# Mutating a nanobody against the Lj965 prophage protein

The target is the Lj965 prophage protein from Leuconostoc, possibly just one domain of it: MSNQQLFTQLKQLAKLVEGNSVTVPAFSKESRTLLKDKATRNSKFDLIINKKGHRNKDIFSLVIMSSNYPDKIMMRLDYSGSSHKGVETPHVHIFDEQHDFGSKAISLQNLSSIMINQYMDALTWFLKENSVDMSGVQIQETIV

The starting binder is a 112-residue nanobody: EVQLVESGGGLVQAGGSLRLSCVASGIIVEDNIMAWYRQPPGNERDWVATIFGSSTLYADSVKGRFTVSRDNAKNTLYLQMNSLEPEDTATYYCWDSDDNIWGQGTLVTVSS

The site spans target strands carrying the hydrophobic I48, V63 and M65 and the charged E30, R32, D46 and R76, along with loops bearing K52, D71, I73, H84 and F95. Numbering runs sequentially along each chain, without an antibody scheme. All structures and outcomes here come from computation, and none from measurement.

Each mutant is built on the current lead and compared with it. Initially that is the starting nanobody, which the modelling cannot place on the target with confidence.

## CDR2 and CDR3

Introduced into the binder, L57I/N100I gives a predicted affinity that is compromised. It branches a CDR2 side chain closer to the backbone and replaces a CDR3 amide with hydrocarbon. With no reliable pose, neither mutation can be singled out.

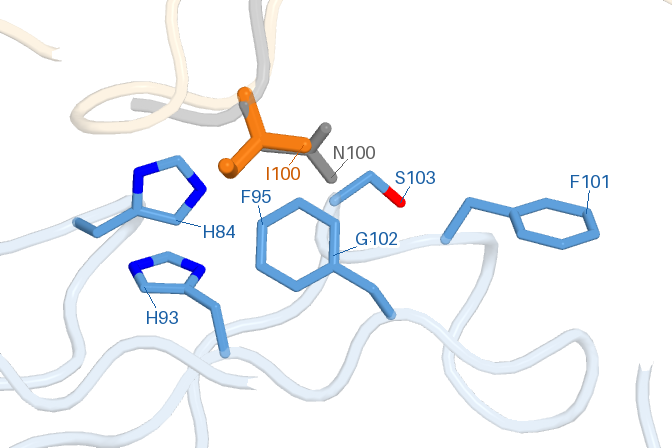
N100I near target H84, H93 and F95, with the old binder laid onto the new pose, the old side chain gray, the new one orange and target residues blue. The close-ups each come from a single predicted structure, whose polar contacts are dashed; the text follows the consensus of the predictions, so the two can differ.

Under the S97N mutation, interaction with the target is predicted to be disfavoured. A small CDR3 hydroxyl becomes a larger amide, but the placement remains too uncertain to show a clash.

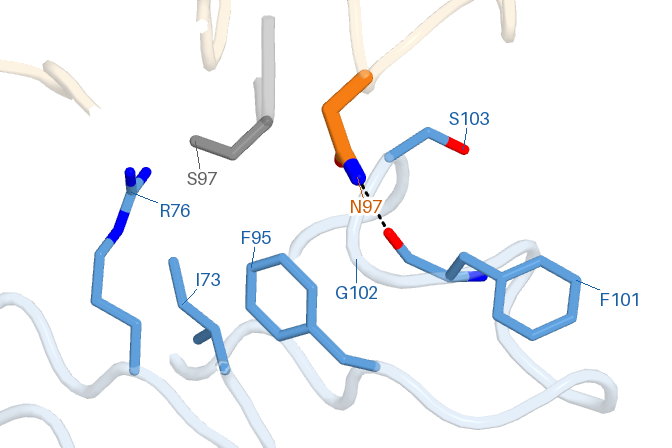
S97N with target I73, R76, F95 and F101.

Predicted binding by the W95V mutant trails that of the current lead. Valine removes a large aromatic surface at the base of CDR3, though no dependable contacts explain the decline.

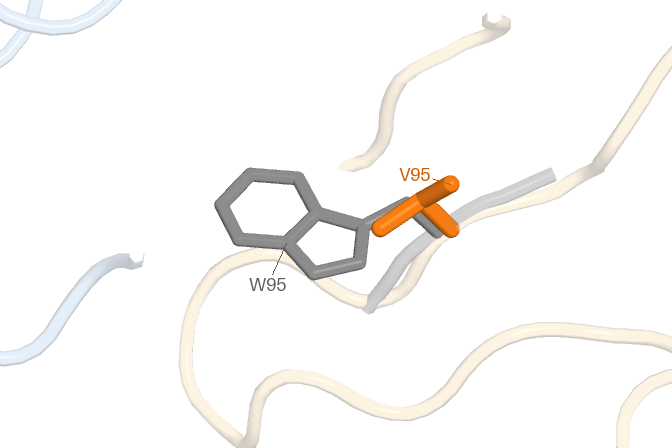
W95V, with the old binder laid onto the new pose and no target residue close enough to draw.

I'd call D98F a predicted loser for binding. CDR3 trades a negative charge for an aromatic ring, and the binder still has no settled position.

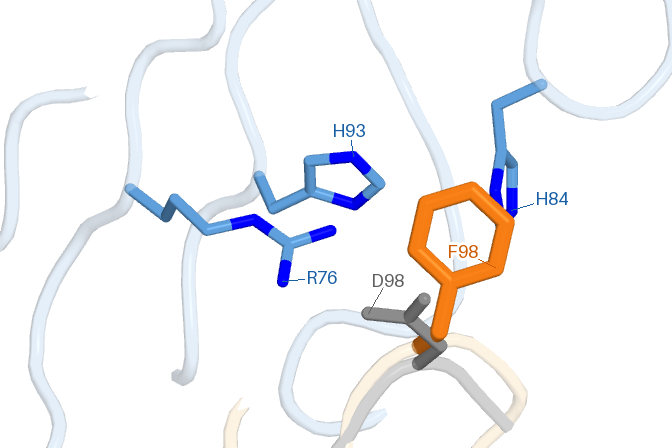
D98F with target R76, H84 and H93.

With F52Y/S97D, modelled binding worsens. CDR2 gains a hydroxyl and CDR3 a carboxylate. Either could be costly to bury without a partner, but the uncertain pose leaves that open.

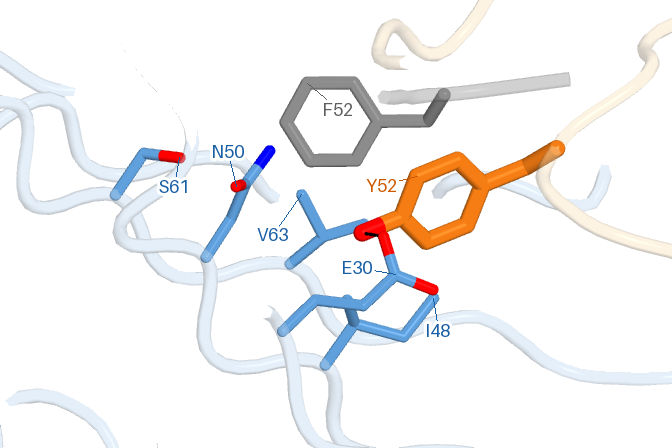
F52Y with target E30, I48, N50, S61 and V63.

The effect of N100L is reduced target engagement in the prediction. Both mutants with a hydrophobic residue at this CDR3 position have now fallen behind, with no trustworthy contacts to say why.

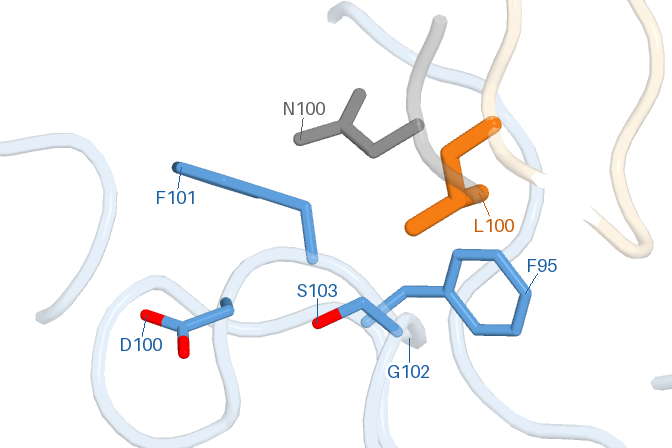
N100L with target F95, D100 and F101.

## CDR1 and CDR2

Placed in CDR1, I33T lowers the computed affinity. Threonine keeps isoleucine's branching but is smaller and more polar. What that does at the interface is unresolved.

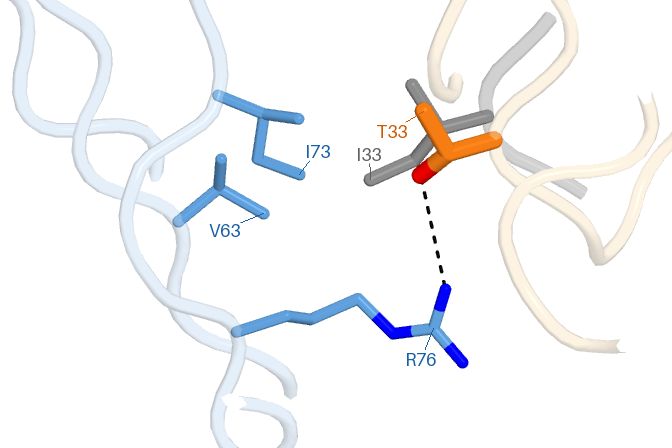
I33T with target V63, I73 and R76.

Under F52R/N100S, the modelled interaction is disfavoured. A CDR2 ring becomes a flexible cation while a CDR3 side chain shortens, and no convincing pose separates their effects.

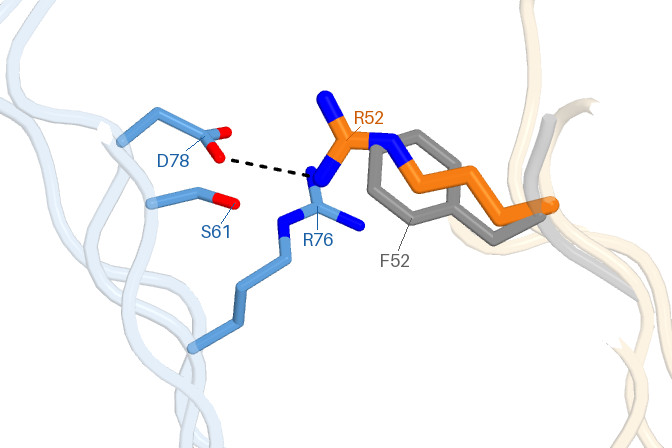
F52R near target S61, R76 and D78, with the old binder laid onto the new pose.

Predicted binding by the F52S mutant falls short of the current lead's. Although the placement stays uncertain, every mutant replacing binder F52 has lost ground, suggesting that its nonpolar ring is useful.

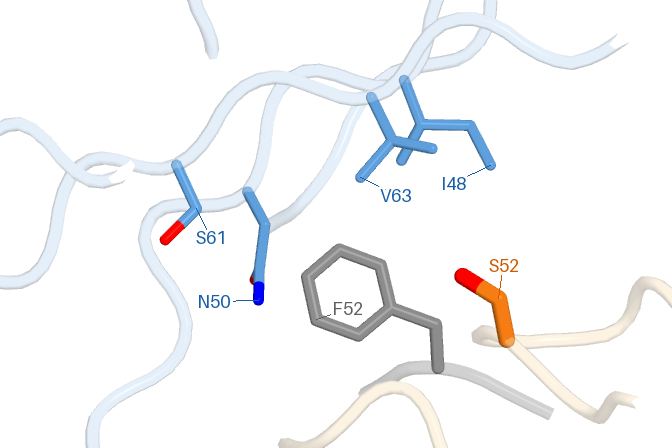
F52S with target I48, N50, S61 and V63.

I'd count L57K as a loss for predicted binding. Lysine puts a charge on a hydrophobic CDR2 position, but there are no reliable contacts to interpret.

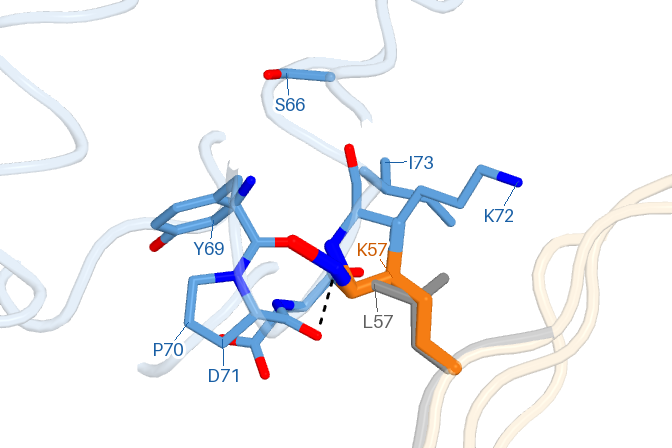
L57K near target Y69, P70, D71 and K72, with the old binder laid onto the new pose.

With E30L in the binder's CDR1, computed binding holds about level. Removing this charge does not settle the pose, and the starting nanobody remains the current lead.

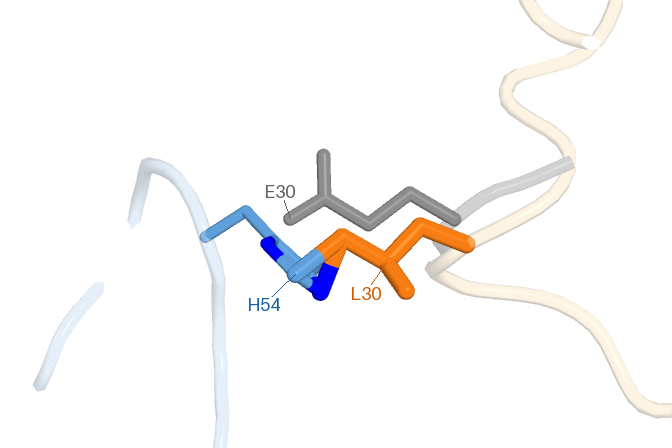
Binder E30L with target H54.

## Binder positions 54, 95 and 97

The effect of S54E/W95R is greatly improved target engagement in the prediction, and contacts can now be read. In CDR3, R95 forms a salt bridge with target D71, a pairing that tryptophan cannot offer. In CDR2, the backbone of E54 hydrogen-bonds to target E30, although the two negative side chains sit close together.

The salt bridge plausibly helps fix the binder's orientation, and W95V suggests that merely removing tryptophan is insufficient. Still, neither mutation is tested alone, so the gain belongs to the pair. This mutant becomes the current lead.

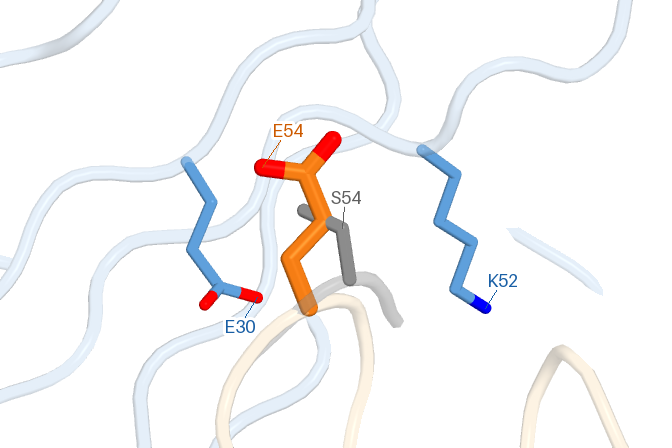
S54E with target E30 and K52.

Introduced into that lead, S97A gives an improved predicted affinity. The CDR3 serine only grazes target F95, F101 and G102. Alanine keeps those light contacts and also brushes target I73, while binder N100 loses a hydrogen bond to target D100.

A small nonpolar side chain probably suits these largely hydrophobic neighbours better than a hydroxyl does. That fits the earlier declines with asparagine and aspartate, though both were tried without a settled pose, and aspartate came with a second mutation. S97A is carried forward.

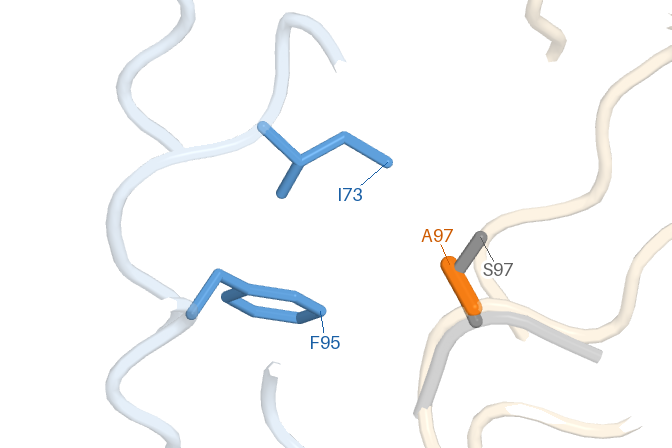
S97A with target I73 and F95.

## Binder position 57 and the target strands

Under L57G, interaction with the target is predicted to be strongly disfavoured. Leucine in CDR2 rests against target R32 and M65, whereas glycine keeps no consistent contact. Binder T56 also loses its backbone hydrogen bond to target R32, although binder R95 gains a hydrogen bond to the backbone of target F101.

Lost packing is the likely cost, perhaps compounded by glycine's flexibility. The current lead keeps its leucine.

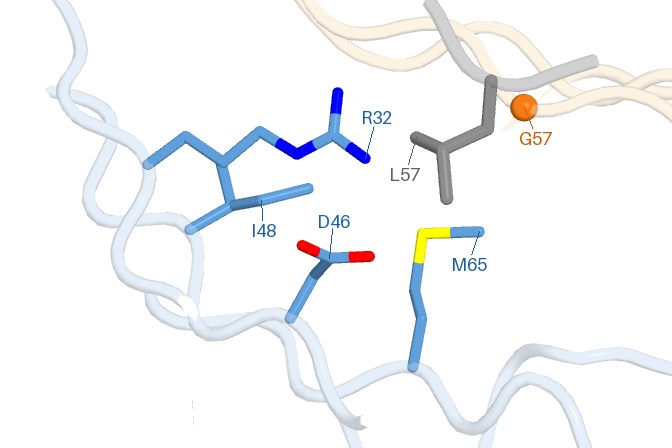
L57G with target R32, D46, I48 and M65.

Predicted binding by the L57Y mutant surpasses that of the current lead. Tyrosine retains leucine's contact with target M65, exchanges R32 for packing against target D46 and I48, and hydrogen-bonds to D46. Nearby, binder E54 gains packing against target E30, while binder S55 loses its packing on target I48 and binder T56 its backbone bond to target R32.

Since glycine loses that same bond, it cannot account for their opposite outcomes. Tyrosine seems to suit a hydrophobic patch with an acidic edge, providing a broad ring and a hydroxyl that glycine, isoleucine and lysine all lack. L57Y is kept.

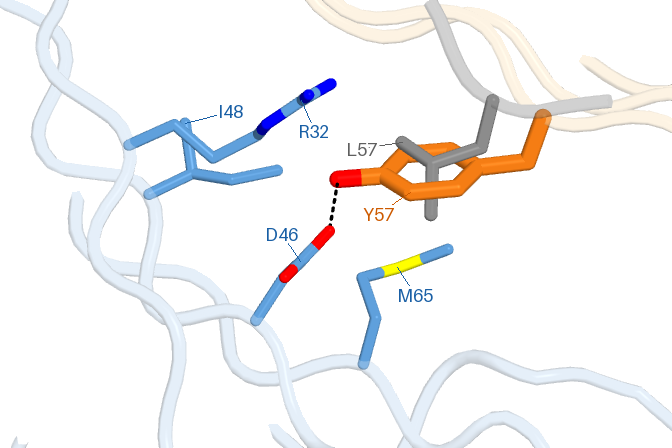
L57Y with target R32, D46, I48 and M65.

## The assembled interface

The best design carries S54E/L57Y/W95R/S97A, with a confident modelled interface and far better predicted binding than the start: EVQLVESGGGLVQAGGSLRLSCVASGIIVEDNIMAWYRQPPGNERDWVATIFGESTYYADSVKGRFTVSRDNAKNTLYLQMNSLEPEDTATYYCRDADDNIWGQGTLVTVSS

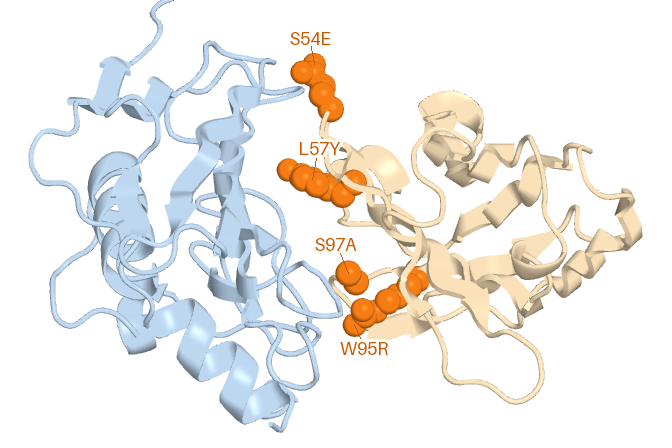
The final complex, with the target pale blue, the binder pale orange and the side chains that differ from the start as orange spheres.

The predictions favour hydrophobic packing on the target's strands, bordered by matched polar groups. Binder F52 lies against target I48, N50, V63 and R76, and binder I33 against target V63, I73 and R76. Position 57 does best with tyrosine, covering target I48 and M65 while bonding to D46. Position 97 does best with the small, nonpolar alanine.

Around this core, the modelled interface pairs opposite charges: binder R95 with target D71, binder D98 with target R76, and binder E54 with target K52. E54 also remains near the like-charged target E30, so glutamate is not proven ideal there. Hydrogen bonds link binder S55 and the E54 backbone to target E30, the binder D31 backbone to target R76, and binder D99 to target H84. The framework contributes too, with Y37 bonding to target D71 and W47 packing against target K72, though neither is tested by mutation.

Above all, the predictions argue against stripping the side chain from binder position 57. More tentatively, because the evidence comes from mutants without a reliable pose, they discourage replacing F52, making I33 polar, removing the charge of D98, enlarging position 97 with a polar group, or making N100 hydrophobic.